# Fitting a minibinder to a charged site on a bacterial transmembrane protein

A site that mixes acidic, basic and nonpolar groups poses a chemical problem. A binder must cover the nonpolar atoms while offering partners to the charges and backbone groups that it draws away from water. Here the site belongs to a bacterial transmembrane protein, possibly represented by a single domain, and the binder is an 84-residue minibinder. All structures and binding effects described here are computed predictions rather than measurements.

Target sequence: MKGFFETFFIFFIYFFYILWQLPQFMVGLFVWIFCKLTGRLTGSDFGTACYWTSRSGLSLTSFFVFVNEMCSDKTFMHERGHVKQSIYLGWLYLPVIGVPSIIWAGLRRLGLFAGRSYYSFYTESWADRLGGVKR

Starting binder sequence: MSELNRKRVERRMKKEMEDFLGDPPDAEFYLDEEDNEYVLSVTYKGLSYDKYADYDDDDDDDEGVYELFDDASKQYKEKFKDLR

A model of the two together, with the target as the first chain:
């Protein structure tokens, strides 16, 4: 009987955790399914990261952290910072962090803002601070 | 560089070369502290090849490891192609 109530409360905690972050969770699930079906996943460690063939990082809740298998510890810590942003912001994570970060990355791929570090943009610098990254 | 990061790089190279060779080789990734260089080594059927990259104390954005991996992978596939 005790184990039933504990299991029930654990399910409620995860249910509300996922609900609070539902948009990024759904995006993460679709990204994971796409990568699985197209052979872009290379593994995982301890269920804490999804390793993919891309050299980019993408965090879409603690369930869907996508990094290259060979990434540095700093990169992993940085992505854990994005997980904290997702927890803090909930449904606001995608419009406040996700979309601006993708636009920033895209602008830099086009050659814009070459005089600034990638990690100077607020979405990335805040992730560094939350992850404990020193640059 | 953590031990877990080293093992991930080794695992990745080993897998890359196994897919190419059809048979698992040995792979090793380590820091040579004397020369301040990353070393990525593959050994297969008694032949061993090394590839080096400069170690940066600020080790900050992965690109050195990615470039070393790409260069080593290309070179080792050429070196070992006749042993497949």

Target residues are always marked as such, and all others belong to the binder. In the starting model, Val9 and Arg12 from the first helix and Tyr66 and Phe69 from the second gather around target Met70, which lies in a loop. Asn5, Arg8 and Asp62 hydrogen-bond to that loop's backbone. Arg11 pairs with target Asp45 and Glu69, and Asp70 with target Arg55.

Each trial mutates the working design, meaning the best design so far, and is compared with it.

## Trial 1: Glu67Asp

Glu67Asp is predicted to improve binding and enters the working design. Glutamate at this second-helix position has no steady partner, whereas aspartate forms a salt bridge with target Arg55. Glu63 also gains a bridge to that arginine, and Tyr66 settles against target Cys71. Since the charge is unchanged, the benefit probably comes from a better-placed carboxylate on a shorter, less flexible side chain.

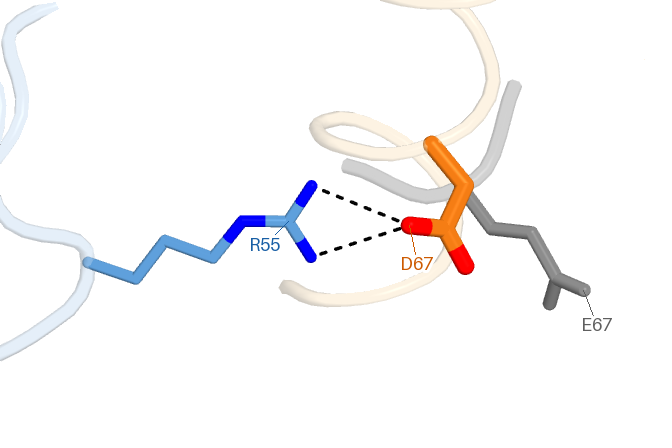
Glu67Asp beside target Arg55, with the old side chain gray, the new one orange and the target blue. In every panel, a dashed line is a polar contact in that particular model; the discussion ignores those that don't recur across predictions.

## Trial 2: Asp60Glu/Glu63Tyr

The Asp60Glu/Glu63Tyr variant is expected to be a much weaker binder and is discarded. Asp60, in a loop, lies against target Arg135 and pairs with its charge, but Glu60 only grazes it. In the second helix, neutral Tyr63 gives up the bridge to target Arg55 and finds no lasting replacement. Either loss could contribute.

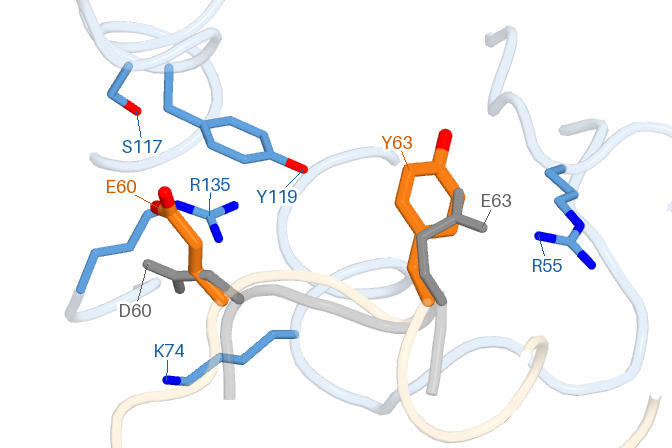
Asp60Glu/Glu63Tyr with target Arg55, Lys74, Ser117, Tyr119 and Arg135.

## Trial 3: Asp60Glu

Alone, Asp60Glu is predicted to impair binding severely, so aspartate stays. The longer side chain leaves target Arg135 and pairs with target Lys74 instead. One salt bridge apparently cannot stand in for another. This mutation could account for the preceding result, leaving the separate effect of Glu63Tyr unknown.

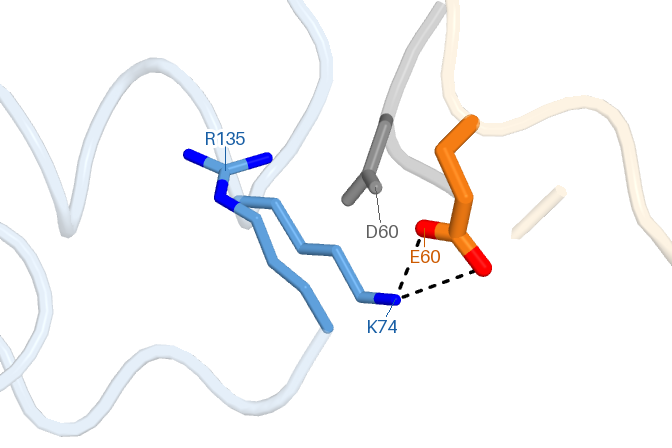
Asp60Glu with target Lys74 and Arg135.

## Trial 4: Phe69Tyr

Phe69Tyr is predicted to impair binding and is not kept. Both rings rest against target Met70 from the second helix, but the variant loses the bridge between Asp60 and target Arg135. An added hydroxyl may suit this nonpolar contact poorly, although the local contacts do not explain the loss in the loop.

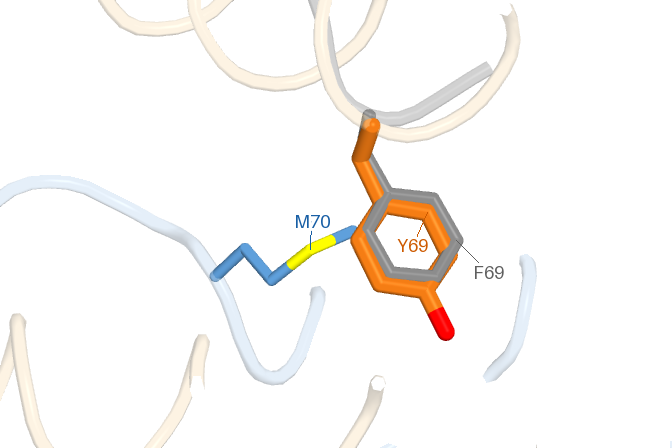
Phe69Tyr beside target Met70.

## Trial 5: Asn5His/Asp62Asn

With Asn5His/Asp62Asn, the design is expected to be a stronger binder, and both mutations are carried forward. His5 preserves the hydrogen bond to the backbone of target Cys71 and adds packing against target Asp73. In the loop, Asn62 exchanges hydrogen bonds with target Ser72 and Thr75 for one to the backbone of target Met70. Unlike a carboxylate, its amide can donate to a backbone carbonyl.

Elsewhere, Leu4 meets target Phe76, and the backbones of Asp57 and Asp60 bond to target Lys74 and Ser72, respectively. The gains seem to outweigh the lost contacts of Arg11 with target Glu69, Tyr66 with target Cys71, and Asp67 with target Arg55. Neither mutation can be credited alone.

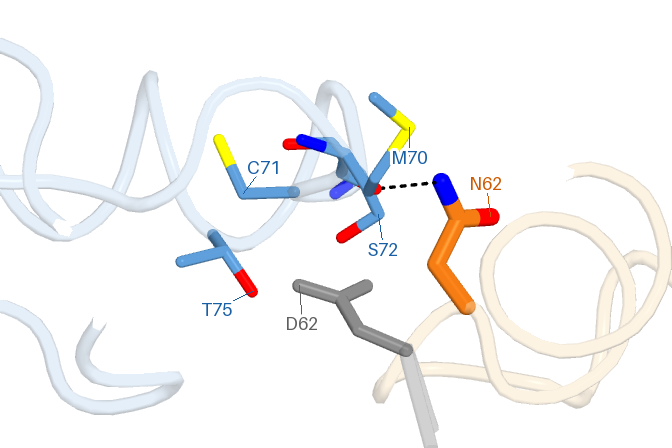
Asp62Asn with target Met70, Cys71, Ser72 and Thr75.

## Trial 6: Val9Met/Asp60Ser

Val9Met/Asp60Ser is predicted to impair binding greatly and is rejected. Met9 still touches target Met70, but Arg12 loses that contact and its bridge to target Glu69, perhaps through crowding. In the working design, Asp60 bridges target Lys74 and Arg135 while its backbone bonds to target Ser72. The small, neutral serine offers only a hydrogen bond to target Arg135. Either mutation may be responsible.

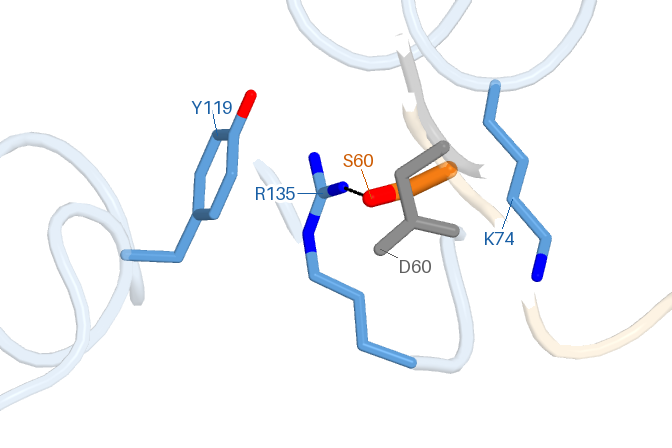
Asp60Ser with target Lys74, Tyr119 and Arg135.

## Trial 7: Asp60Gln

Asp60Gln leaves predicted binding about the same, and the working design is unchanged. Glutamine forms no salt bridges, yet it keeps the backbone hydrogen bond to target Ser72 and both packs against and hydrogen-bonds to target Arg135. The Arg12 bridge to target Glu69 and the Asp57 bond to target Lys74 disappear. Close polar contact with target Arg135 may therefore matter more here than negative charge itself.

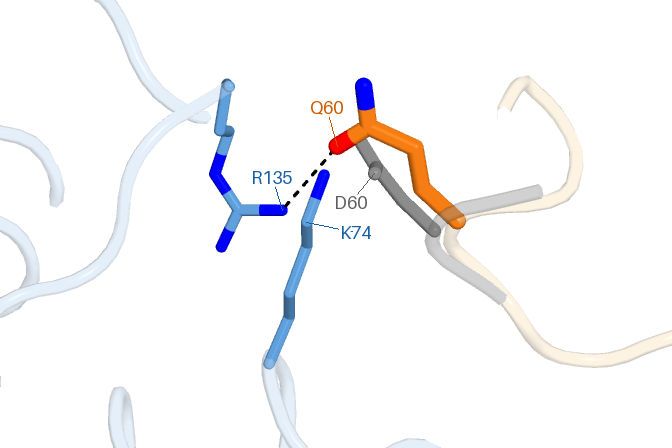
Asp60Gln with target Lys74 and Arg135.

## Trial 8: Arg8Asn/Tyr66Glu

A much weaker binder is expected from Arg8Asn/Tyr66Glu, so neither mutation is adopted. Arg8 lies along target Tyr51 and Glu69 and bonds to the backbone of target Glu69 and Cys71. The shorter asparagine keeps much of this and adds a hydrogen bond to target Tyr51, but no longer reaches target Cys71. Glu66 gains a bridge to target Arg55 while surrendering the ring's packing against target Arg55, Asn68 and Met70. Lost reach and lost packing are both plausible causes.

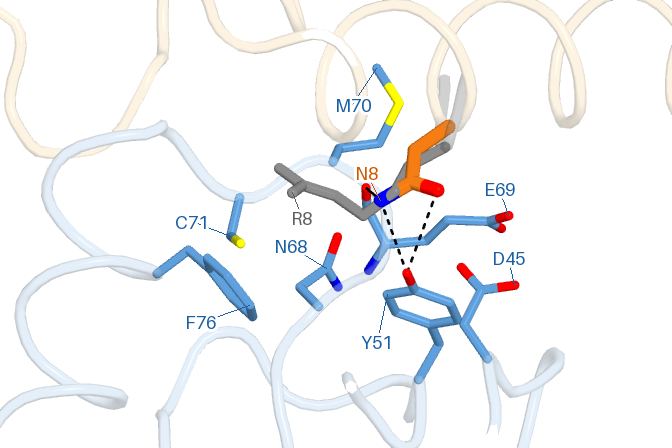
Arg8Asn amid target residues including Tyr51, Glu69 and Cys71.

## Trial 9: Arg11Tyr

Arg11Tyr is predicted to impair binding sharply and is set aside. From the first helix, arginine pairs with target Asp45, whereas tyrosine merely brushes target Glu69. Leu4, His5 and Asn62 also lose packing. A neutral ring appears to be a poor substitute for a flexible cation beside these acidic residues.

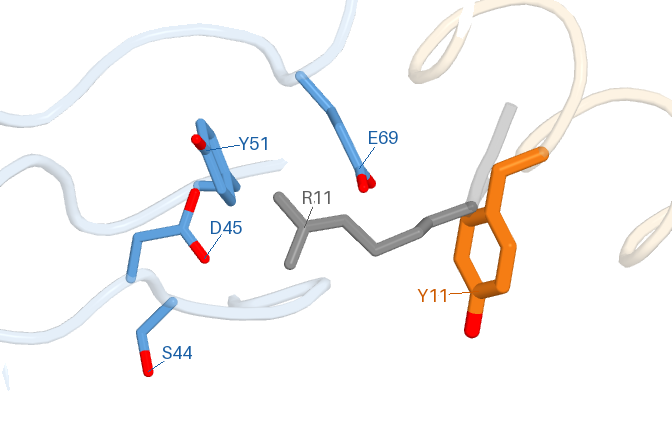
Arg11Tyr with target Ser44, Asp45, Tyr51 and Glu69.

## Trial 10: Val9Ile/Val65Thr

The Val9Ile/Val65Thr design is expected to be a far weaker binder, and both valines remain. The two positions, one on each helix, contact target Met70 before and after mutation. However, Arg12 parts from target Glu69, and Asp57 loses its bond to target Lys74. Extra bulk at position 9 or a hydroxyl at position 65 may disturb the fit, but their effects cannot be separated.

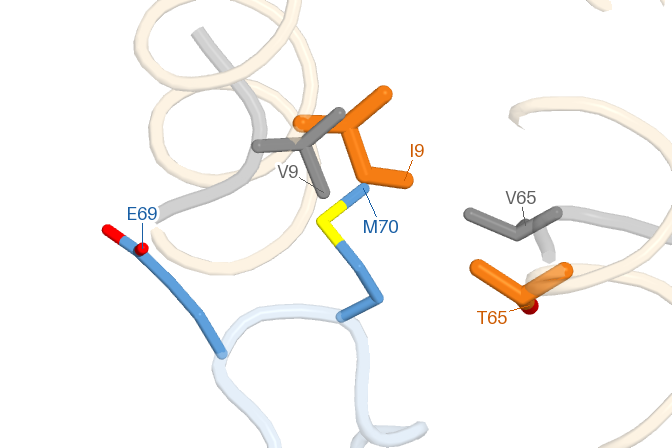
Val9Ile/Val65Thr with target Glu69 and Met70.

## Trial 11: Asp60Val

Asp60Val is predicted to impair binding severely and is dropped. Valine makes only glancing contact with target Ser72, Thr75 and Arg135. The salt bridges at this position vanish, as do the backbone hydrogen bonds from positions 57 and 60. Of the residues tried here, only aspartate and glutamine hold up in the predictions, suggesting that both polarity and precise placement matter.

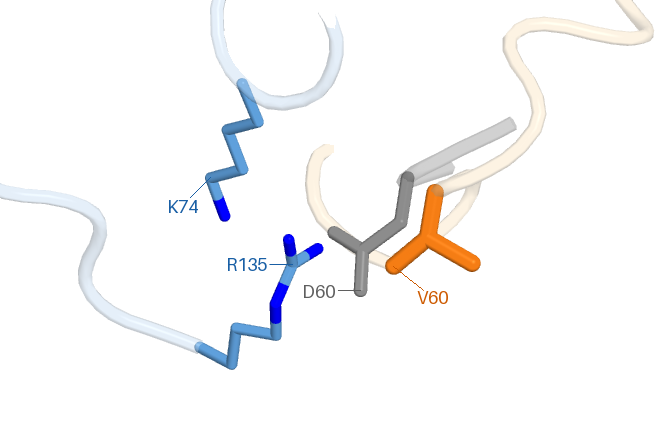
Asp60Val with target Lys74 and Arg135.

## Trial 12: Glu28Lys/Asn62Asp

Glu28Lys/Asn62Asp yields what is expected to be a weaker binder, so the working design stands. Position 28, on a strand, has no steady target contact in either form. Asp62 recovers its bonds to target Ser72 and Thr75 but loses the one to the backbone of target Met70. Packing of Leu4 against target Phe76 and His5 against target Asp73 also goes. This supports an amide at position 62, although the charge reversal at position 28 could contribute.

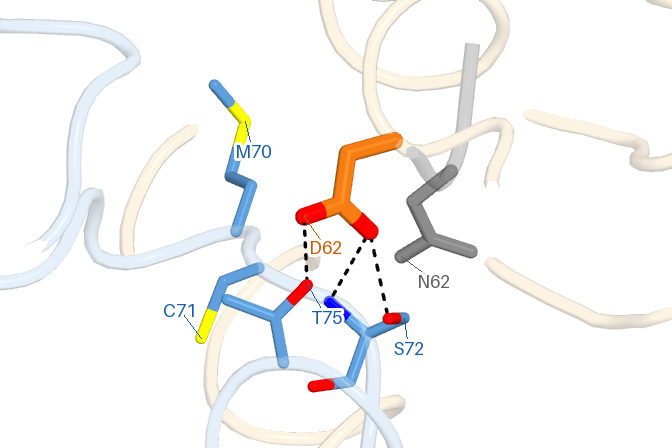
Asn62Asp with target Met70, Cys71, Ser72 and Thr75.

## Trial 13: Arg12Thr/Tyr66Trp

Together, Arg12Thr/Tyr66Trp are predicted to impair binding greatly and are not retained. Arg12 spans target Thr42, Glu69 and Met70 and pairs with the glutamate, while threonine reaches only the methionine. Trp66 keeps tyrosine's partners, but His5 and Asn62 lose contacts with target Cys71, and Val65 leaves target Met70. Lys15 steps in at target Thr42 and Glu69, apparently without offsetting the missing arginine, the bulkier ring, or both.

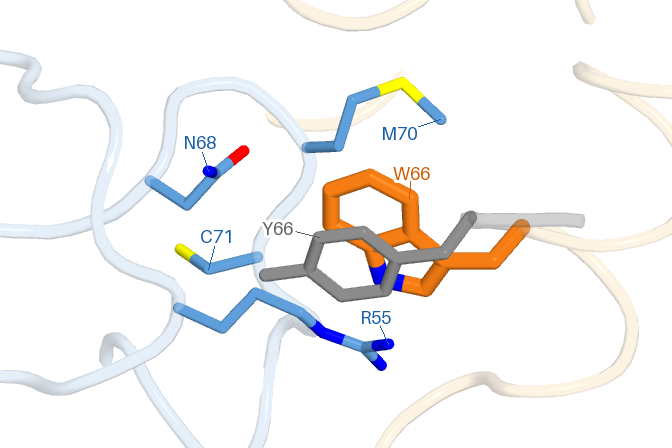
Tyr66Trp with target Arg55, Asn68, Met70 and Cys71.

## Trial 14: Val65Ile

Val65Ile is expected to make a much weaker binder, and valine is kept. Valine sits against target Met70, whereas isoleucine has no stable target contact despite its extra carbon. Asn62 also loses its packing against target Cys71. The likely explanation is a space too tight for the larger side chain.

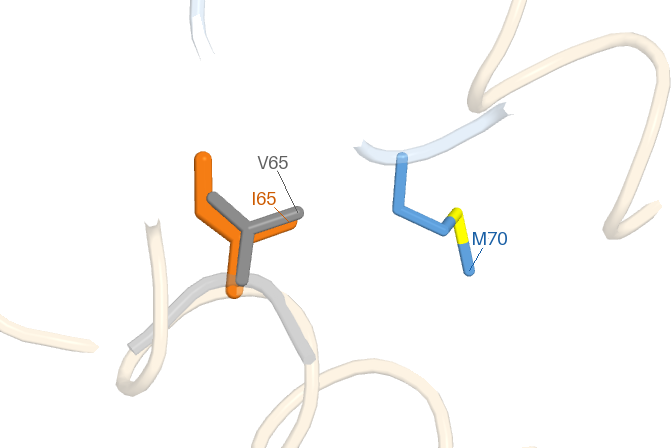
Val65Ile beside target Met70.

## Trial 15: Arg8Gln

Arg8Gln is predicted to impair binding heavily and is rejected. Glutamine hydrogen-bonds to target Tyr51 but reproduces neither arginine's packing nor its bonds to the backbone of target Glu69 and Cys71. The nearby Arg11 bridge to target Asp45 also breaks. This single mutation suggests that the position depends on arginine's length and its hydrogen-donating guanidinium group.

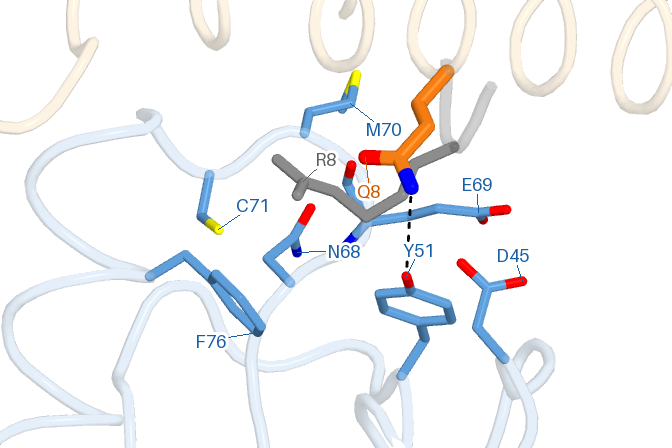
Arg8Gln amid target residues including Asp45, Tyr51, Glu69 and Cys71.

## Trial 16: Arg8Leu/Phe69Asn

The Arg8Leu/Phe69Asn variant is expected to be a far weaker binder and is discarded. The model cannot place it reliably on the target, so its contacts are unknown. Chemically, leucine lacks the donors that Arg8 presents to the target backbone, and asparagine lacks the ring that Phe69 sets against target Met70.

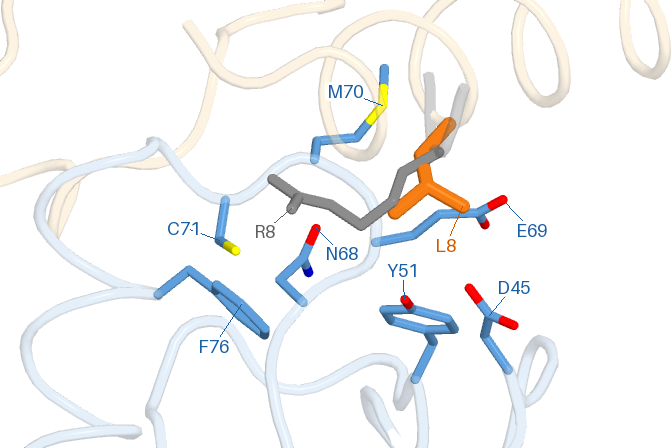
Arg8Leu with target residues including Tyr51, Glu69, Met70 and Cys71.

## The design with Asn5His/Asp62Asn/Glu67Asp

The best design overall carries Asn5His/Asp62Asn/Glu67Asp, from trials 1 and 5. It is expected to be a much stronger binder than the starting design, and its interface is modelled with confidence.

Final binder sequence: MSELHRKRVERRMKKEMEDFLGDPPDAEFYLDEEDNEYVLSVTYKGLSYDKYADYDDDDDDNEGVYDLFDDASKQYKEKFKDLR

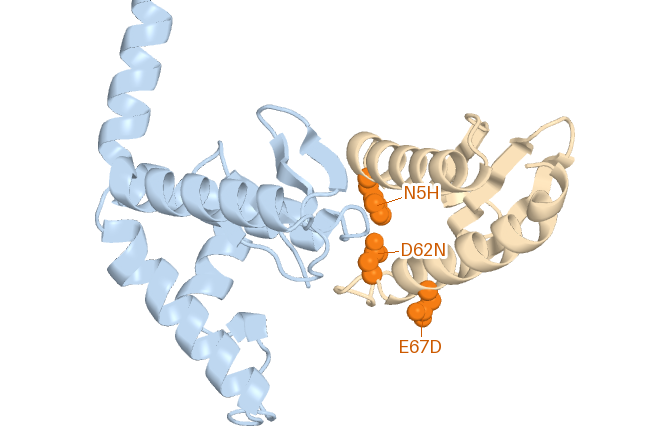
The final complex, with the target pale blue, the binder pale orange and the Asn5His/Asp62Asn/Glu67Asp side chains as orange spheres.

## What this target wants from a binder

The predictions favor a close nonpolar fit around target Met70, supplied by Val9, Val65, Tyr66 and Phe69. Around it, they favor hydrogen-bond donors facing the target loop's backbone: Arg8, and His5 together with Asn62. Long cations at positions 11 and 12 complement target Asp45 and Glu69. Acidic residues suit the region near target Arg55, with aspartate preferred at position 67, although Glu63 holds the bridge in the final model. Position 60 accepts aspartate or glutamine, both of which engage target Ser72 and Arg135.

The predictions disfavor replacing Arg8 or Arg11, drawing position 60 away from target Arg135, and adding bulk or polarity around target Met70. Chemical similarity is little protection at this site, since even Asp60Glu, Val65Ile and Phe69Tyr are each predicted to impair binding.